Side-chain recognition at a surface of the immunity protein Tdi1

The target was a Tdi1 domain-containing immunity protein of the type VI secretion system, from Sphingomonas sp. Its site combined strands, helices and loops, with aliphatic and aromatic side chains lying among acidic and other polar groups. The chemical problem was to cover the nonpolar surface while leaving each polar group a partner or access to water.

Target sequence: MLSKAARNFLSAYKPDEAYRPFTAKDRKRLGRRIPKVMREILERDGWASYNDQTIWSCDPDDWEEAARPWLPDDAKACDVLLRSSFGDLIAWDGDRFWLVMPHDQARIGQTSDPDWLFSSTLRQDDFHFNDELPGETTAAREKCGPLKWNEMYNFAPALALGGKRSDAEIAKEDARVALSLLSQMAPIQSVDA

The starting design was a three-helix minibinder of 63 residues: MSERERRKREVEEEARRLLERYGAENNPRFFVVIVLRRRGLPPFSGLSEEVFEALDSYRRSNR

Backbone model:
């Protein structure tokens, strides 16, 4: 029985084959750290990517160390729920969700309501998380091959160091290493007005 | 009208439509960033700051 928020999310995001089963041990360990809508999706799909690896569900315990520099210094939690093929993150800080955009050295405050996040914000036709610039994930996959759960596409040279999206070489990299390195390249700006 | 000014107006108008459609729970500047990103434009620039200000002003006037 899927909630309306979960159905709305799944109408825009088609699951690929799971990269890891979502187990009873995972359910117990994570508990209410995972919002109900996300638990419903994990129960159905397992830990999976969506839309030919455009986005990925994430075990928060795997991503906390790499993601923490991207959240405000006073964050009470760092629970990454989703990431994109290029390393964008959706993360809970204990108070609200953030969209982290590592290639823009930015984070954007979102709603604190997970049903709104999954049914509205992430589902918008214009939302780049659903498909970055048109075909960007497809082009990267054709050039560099598919990702494993712990890999992302990255730009060389880094955009923070003068690289350009249109001209940069794309490479597959360990995502958590890449996120950590990108966090150190320039100040991270909050869009929270 | 210049290309820059036309681009700015287009971004502002599209972000305003998204704010009106989806806005109650989100940071209104979130929609500006989404529109800029969709168009391949940087989220922090002179143009983006002008649009952020326009959206903040619109919200103050219409709330």
């Amino acid at each position: 029985m899927l909630s309306k928020a979960a159905r709305n999310f799944l109408s825009a995001y088609k699951p690929d084959e799971a990269y890891r089963p979502f187990t009873a041990k995972d359910r117990k360990r994570l508990g209410r750290r995972i919002p109900k809508v996300m638990r419903e999706i994990l129960e159905r799909d397992g830990w999976a990517s969506y839309n030919d690896q455009t986005i990925w569900s994430c075990d928060p315990d795997d991503w906390e160390e790499a993601a923490r520099p991207w959240l405000p210094d006073d964050a009470k939690a760092c629970d990454v729920l989703l990431r994109s093929s290029f390393g964008d993150l959706i993360a809970w800080d204990g108070d609200r969700f953030w969209l982290v955009m590592p290639h823009d050295q930015a984070r954007i405050g979102q709603t604190s309501d997970p049903d709104w996040l999954f049914s509205s914000t992430l589902r918008q036709d214009d939302f780049h998380f659903n498909d970055e610039l048109p075909g960007e994930t497809t082009a990267a996959r054709e050039k560099c091959g598919p990702l494993k759960w712990n890999e992302m596409y990255n730009f060389a040279p880094a955009l923070a160091l003068g690289g350009k999206r249109s001209d940069a070489e794309i490479a597959k990299e360990d995502a958590r290493v890449a996120l950590s390195l990108l966090s150190q390249m320039a100040p991270i700006q909050s869009v929270d007005a | 009208m210049s290309e820059r000014e036309r681009r700015k107006r287009e971004v502002e108008e599209e972000a305003r439509r998204l704010l009106e459609r989806y806005g109650a729970e989100n940071n209104p500047r979130f929609f500006v960033v989404i529109v800029l990103r969709r168009r391949g434009l940087p989220p922090f620039s002179g143009l983006s700051e002008e649009v952020f200000e326009a959206l903040d002003s619109y919200r103050r006037s219409n709330r």

All structures and binding effects described here came from computation, and none was measured. Each mutant carried one or two swaps and was compared with the reference, the best design up to that point, which at first was the starting design. Residues named with numbers up to 63 belong to the binder, and those with higher numbers to the target.

1. Ile34→Val shortened a side chain on the binder's second helix that rested against target Phe127. The predicted effect on affinity was detrimental. The mutant had no reliable bound pose, so its contacts could not be read. Valine keeps the branching of isoleucine but has one carbon fewer, and it may have fallen short of the aromatic ring.

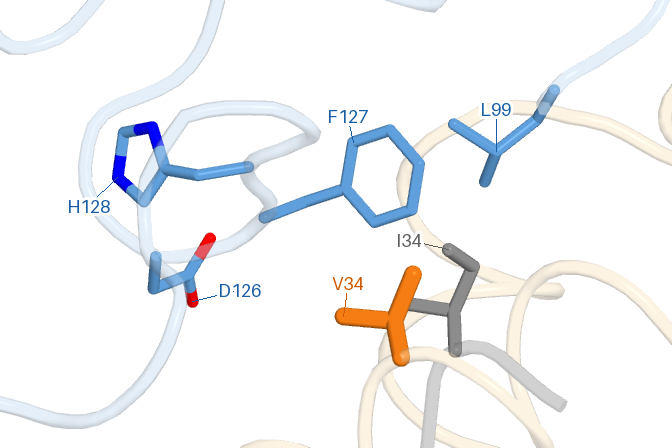
Ile34→Val near Leu99, Asp126, Phe127 and His128, with the old side chain in gray, the new one in orange and target residues in blue. Throughout, dashed lines are the polar contacts of just the one model drawn; only those that persist from model to model count as bonds in the text.

2. Ile34→Leu moved the branch point of the side chain facing Phe127, and Glu49→Arg reversed a charge on the third helix that had no lasting contact with the target. Relative to the reference, the pair reduced predicted binding. No trustworthy complex emerged. The altered shape or the altered charge could have been responsible, and the two could not be separated.

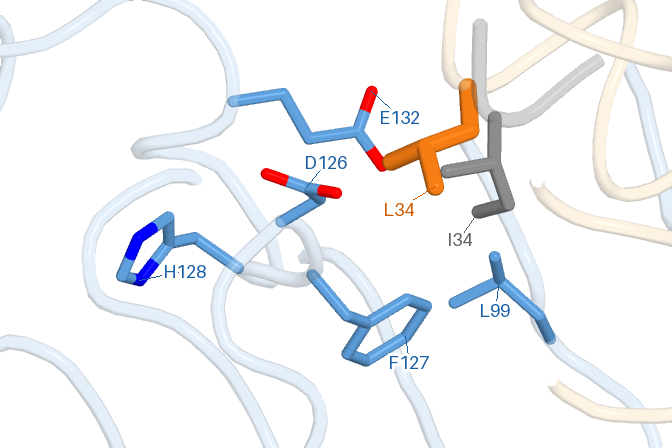
Ile34→Leu with target Leu99, Asp126, Phe127, His128 and Glu132.

3. Tyr22→Met replaced a ring on the first helix that lay against target Gln124, while Phe31→Pro replaced one on the second helix that only grazed the same residue. In the model, these swaps made the binder less sticky toward the target, and its placement became uncertain. Proline lacks the amide hydrogen used in helical hydrogen bonding and may have distorted the second helix, although losing the tyrosine could also have mattered.

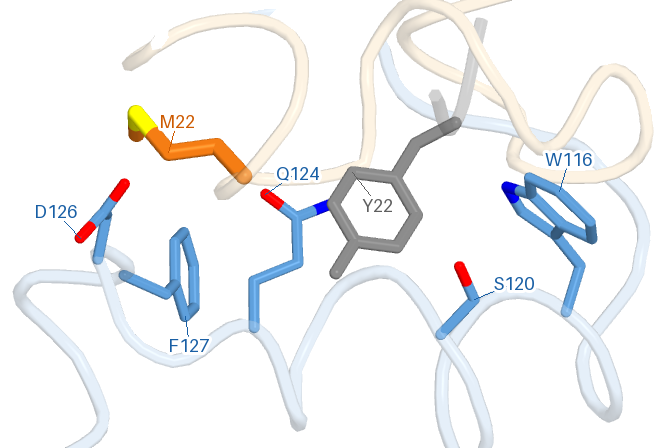
Tyr22→Met, laid onto the reference pose, with target Trp116, Ser120, Gln124 and Phe127.

4. Glu25→Leu changed a loop residue that brushed target Thr111 and Trp116. It came with Phe30→Ser, on the second helix, where the ring was lodged among Leu99, Ile108, Gln110, Thr121 and Phe127. This binder was a weaker predicted hit than the reference and had no well-defined pose. A small polar serine would leave much of that pocket empty, which made it the likelier cause, though it was not tested alone.

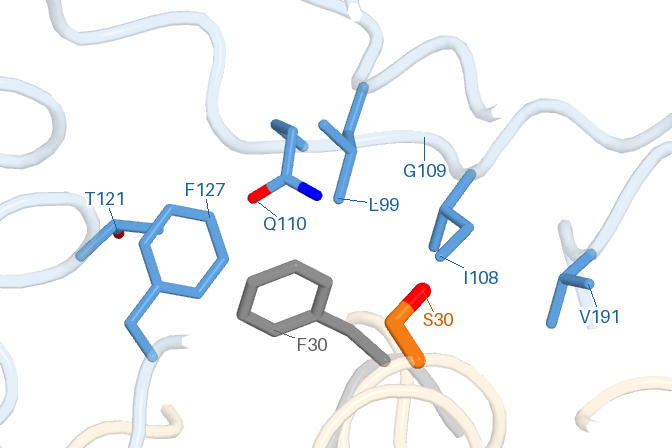
Phe30→Ser, laid onto the reference pose, with target Leu99, Ile108, Gln110, Thr121 and Phe127.

5. Glu14→Arg altered a first-helix position with no persistent target contact, and Arg37→Leu removed a charge from the second helix. Arg37 had formed a salt bridge with target Asp88 and leaned on Met101, while lying near the like charge of Arg165. The computed effect on affinity was unfavorable, and no dependable pose was found. Leucine could offer nonpolar contact to the methionine but nothing to the carboxylate. That was a plausible cost, with the share of Glu14→Arg unknown.

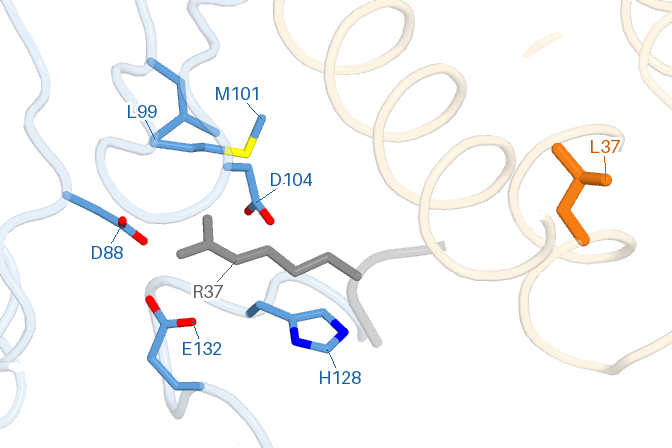
Arg37→Leu, laid onto the reference pose, with target Asp88, Leu99, Met101 and Asp104.

6. Arg37→Ser changed the same partner of Asp88 and Met101, this time alone. The swap lowered predicted binding relative to the reference and left the docking unresolved. Serine is polar, but short and uncharged. The arginine's reach and charge were apparently worth more than any relief of its repulsion from Arg165.

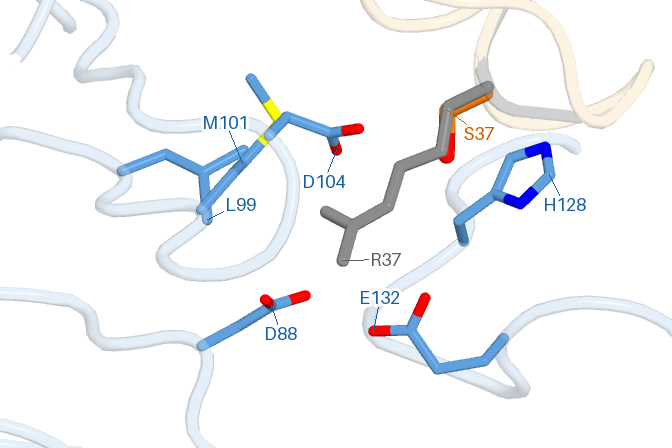
Arg37→Ser, laid onto the reference pose, with target Asp88, Leu99, Met101 and Asp104.

7. Ile34→Leu, opposite Phe127, was combined with Arg39→Ser, at a second-helix position that made no steady contact with the target. The pair rendered the modelled binder less sticky. Again there was no credible complex to inspect. Leu34 had now appeared in two mutants that fell behind, but each carried another swap, so its own effect remained open.

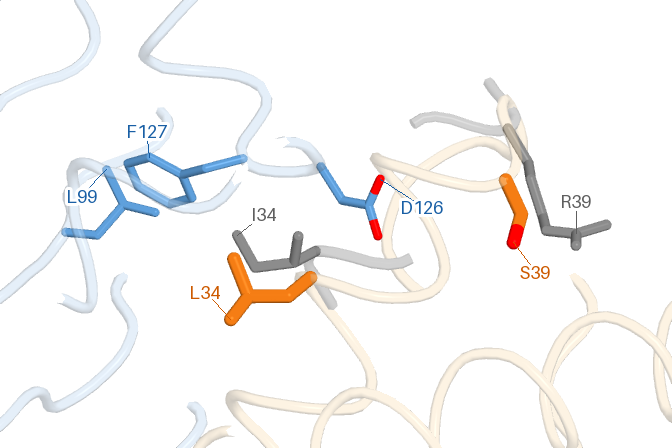
Ile34→Leu and Arg39→Ser, laid onto the reference pose, with target Leu99, Asp126 and Phe127.

8. Ile34→Leu, opposite Phe127, was paired with Phe44→Met, in the loop after the second helix, where the ring had covered target Ala106, Gln189 and Val191. This binder was a stronger predicted hit and became the reference, with both swaps carried forward. Leu34 still met Phe127, and Met44 kept Gln189 and Val191 but gave up Ala106. Nearby, binder Pro43 gained contact with Met101, while Asn27 lost its hydrogen bond to the Val191 backbone and Arg29 stopped packing against that valine. Flexible methionine may have let the loop settle differently, but neither swap could be credited alone.

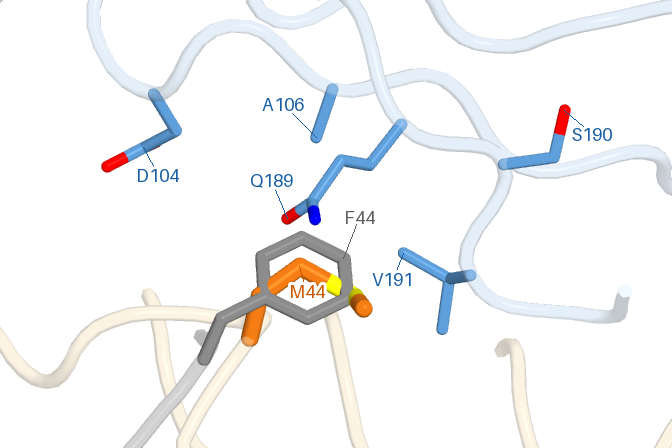
Phe44→Met with target Asp104, Ala106, Gln189, Ser190 and Val191.

9. Asn27→Glu changed a residue in the loop before the second helix, which in the new reference was hydrogen-bonded to the backbone of target Gly109. The predicted effect on affinity was severely detrimental, with no reliable pose. Unlike asparagine, a glutamate side chain ordinarily cannot donate a hydrogen bond, and it brings a charge that is costly to shield from water. Either might have mattered in this particular background.

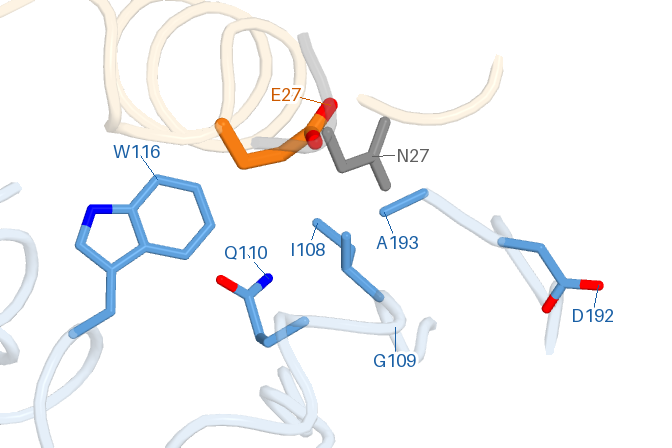
Asn27→Glu with target Ile108, Gly109, Gln110, Trp116 and Asp192.

10. Arg37→Glu reversed the charge of the residue that paired with Asp88 and lay on Met101. Gly40→Ser added a side chain at a loop position with no regular target contact. Together they sharply reduced predicted binding, and the binder could not be placed with confidence. A carboxylate facing Asp88 would turn attraction into repulsion, in keeping with the other replacements of Arg37. Losing glycine's backbone freedom may have added to the cost.

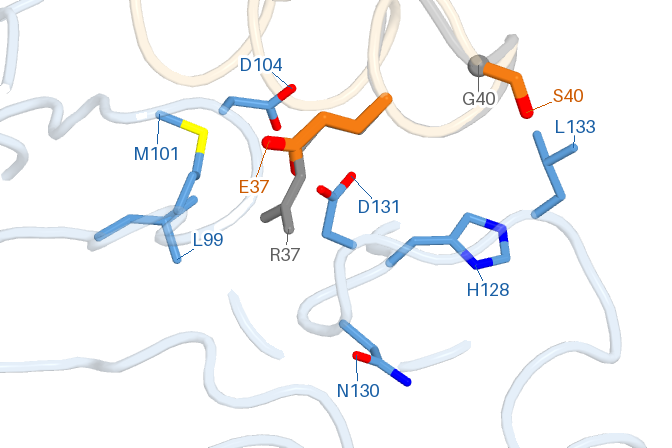
Arg37→Glu and Gly40→Ser, laid onto the reference pose, with target Leu99, Met101, Asp104, His128 and Asp131.

11. Asn26→His replaced a loop residue resting on target Trp116, and Met44→Phe restored the original ring where methionine touched Gln189 and Val191. The swaps made the binder much less sticky in the model. Yet His26 kept the packing on Trp116 and added a hydrogen bond to it, Phe44 regained Ala106, and Arg29 again packed on Val191. Only the contact of Pro43 with Met101 was lost, so the contacts did not explain a drop this large. The result was consistent with a preference for methionine at 44, but the histidine could equally have been responsible.

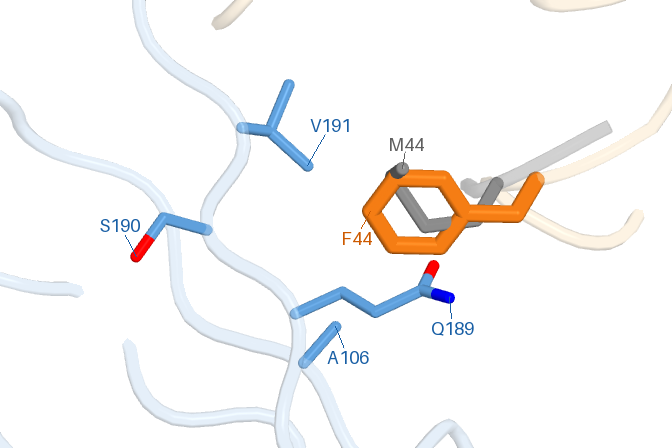
Met44→Phe with target Ala106, Gln189, Ser190 and Val191.

12. Arg29→Ser shortened a second-helix residue that was hydrogen-bonded to the backbone of Val191. Arg39→Trp placed a large ring at a position without a stable target contact. This binder was a far weaker predicted hit than the reference, and no convincing complex formed. Serine probably could not span the distance that arginine had, although the bulky tryptophan may have caused trouble of its own.

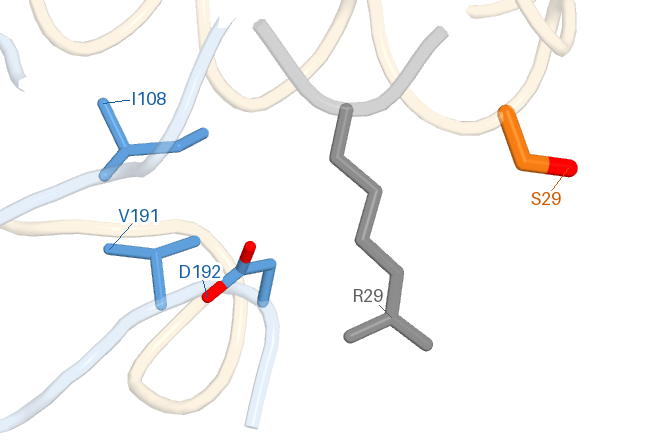
Arg29→Ser, laid onto the reference pose, with target Ile108, Val191 and Asp192.

13. Asn27→Glu, at the residue bonded to the Gly109 backbone, was combined with Pro43→Val, at a loop residue lying against Met101 and Asp104. The computed effect on affinity was beneficial, and both swaps passed into the new reference. Glu27 only skimmed Ile108, Gly109, Gln110, Asp192 and Ala193, while Val43 kept the proline's partners. Arg29 regained its packing on Val191, but binder Val33 drew away from Ile108 and Val191, and Met44 from Val191. Because this mutant differed from mutant 9 only at position 43, valine made the difference when Glu27 was present. Freeing the loop from proline's ring may have eased the fit, though the contacts offered no clear explanation.

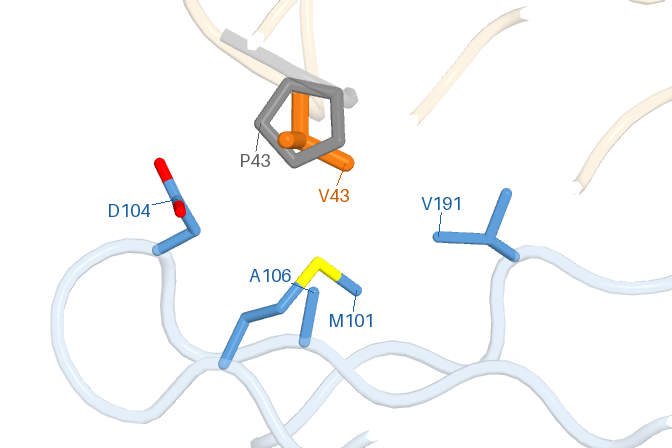
Pro43→Val with target Met101, Asp104, Ala106 and Val191.

14. Phe30→Leu exchanged an aromatic side chain for an aliphatic one in the pocket formed by Leu99, Ile108, Gln110 and Thr121. The swap greatly reduced predicted binding, leaving no dependable pose. Since leucine is also hydrophobic, nonpolar character was apparently not enough. The pocket seemed to need the volume and flat shape of the ring, which would also fit the result with serine.

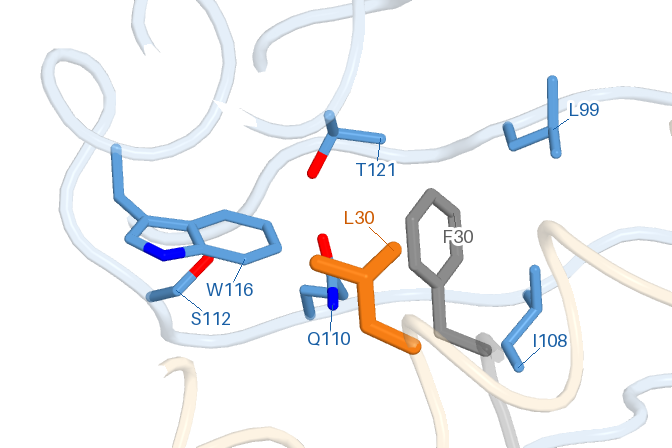
Phe30→Leu, laid onto the reference pose, with target Leu99, Ile108, Gln110, Trp116 and Thr121.

15. Leu18→Phe enlarged a first-helix residue that had made no sustained contact with the target. It rendered the modelled binder much stickier, and this mutant became the reference. Phe18 packed against target Trp116, Ser120 and Thr121, and the binder shifted on the site. Glu27 and Arg29 gained backbone hydrogen bonds with Gln110, and Arg29 left Val191 to lie against Ile108, while Phe30 lost touch with Thr121. The ring probably reached a helical patch that leucine could not, with the new seating contributing part of the gain.

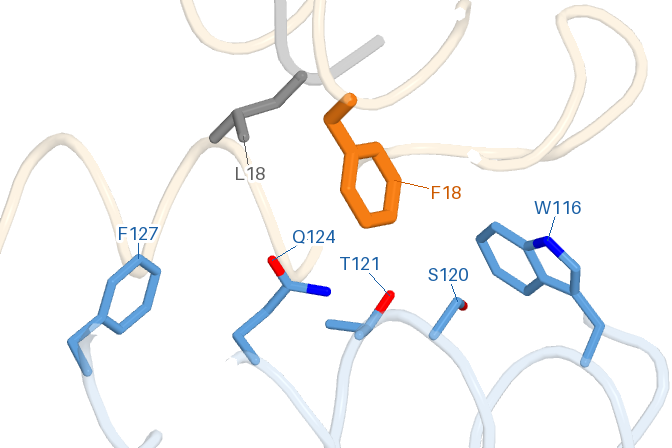
Leu18→Phe with target Trp116, Ser120, Thr121, Gln124 and Phe127.

16. Phe52→Glu put a carboxylate on the third helix in place of a ring that covered Ile108 and Val191. This binder was a much weaker predicted hit than the reference, and its position on the target was undetermined. Glutamate would cover these aliphatic side chains poorly, and it might also have been repelled by nearby Asp192.

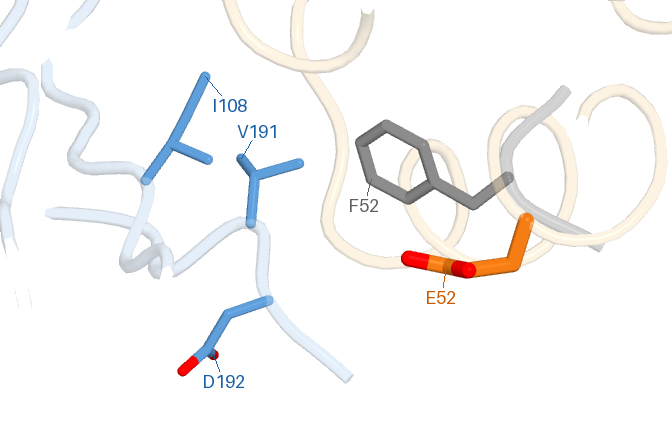
Phe52→Glu with target Ile108, Val191 and Asp192.

The best design overall was mutant 15, which carried Leu18→Phe, Asn27→Glu, Ile34→Leu, Pro43→Val and Phe44→Met. Its predicted binding was far better than that of the starting design, and its interface was modelled with confidence.

Final sequence: MSERERRKREVEEEARRFLERYGAENEPRFFVVLVLRRRGLPVMSGLSEEVFEALDSYRRSNR

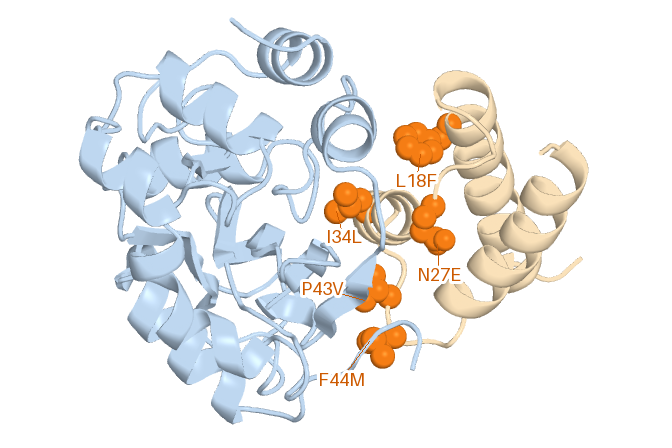
The whole final complex, with the target in pale blue, the binder in pale orange and the side chains that differ from the start as orange spheres.

For this target, the predictions favored aromatic rings at three binder positions. Phe30 filled a central pocket whose final lining included target Ile90, Phe97, Leu99, Ile108 and Leu117. Phe18 lay on the helix bearing Trp116, alongside Tyr22 and Asn26, and Phe52 covered Ile108 and Val191. Among charged residues, the clearest preference was for a long cation at 37, where arginine paired with Asp88 and hydrogen-bonded to the Phe129 backbone. Arg29, finally paired with Asp192, also seemed worth keeping, though it was never changed alone.

Around these anchors the models favored moderately sized nonpolar side chains: leucine at 34 against Leu99, Phe127 and Phe129, valine at 43 against Asp104, and methionine at 44 against Ala106 and the stretch from Gln189 to Val191. These choices, like Glu27, succeeded only in combinations and might not transfer singly. The predictions argued against smaller side chains at 30 or 34, a short, neutral or acidic residue at 37, an acid at 52, and Glu27 without the accompanying Val43.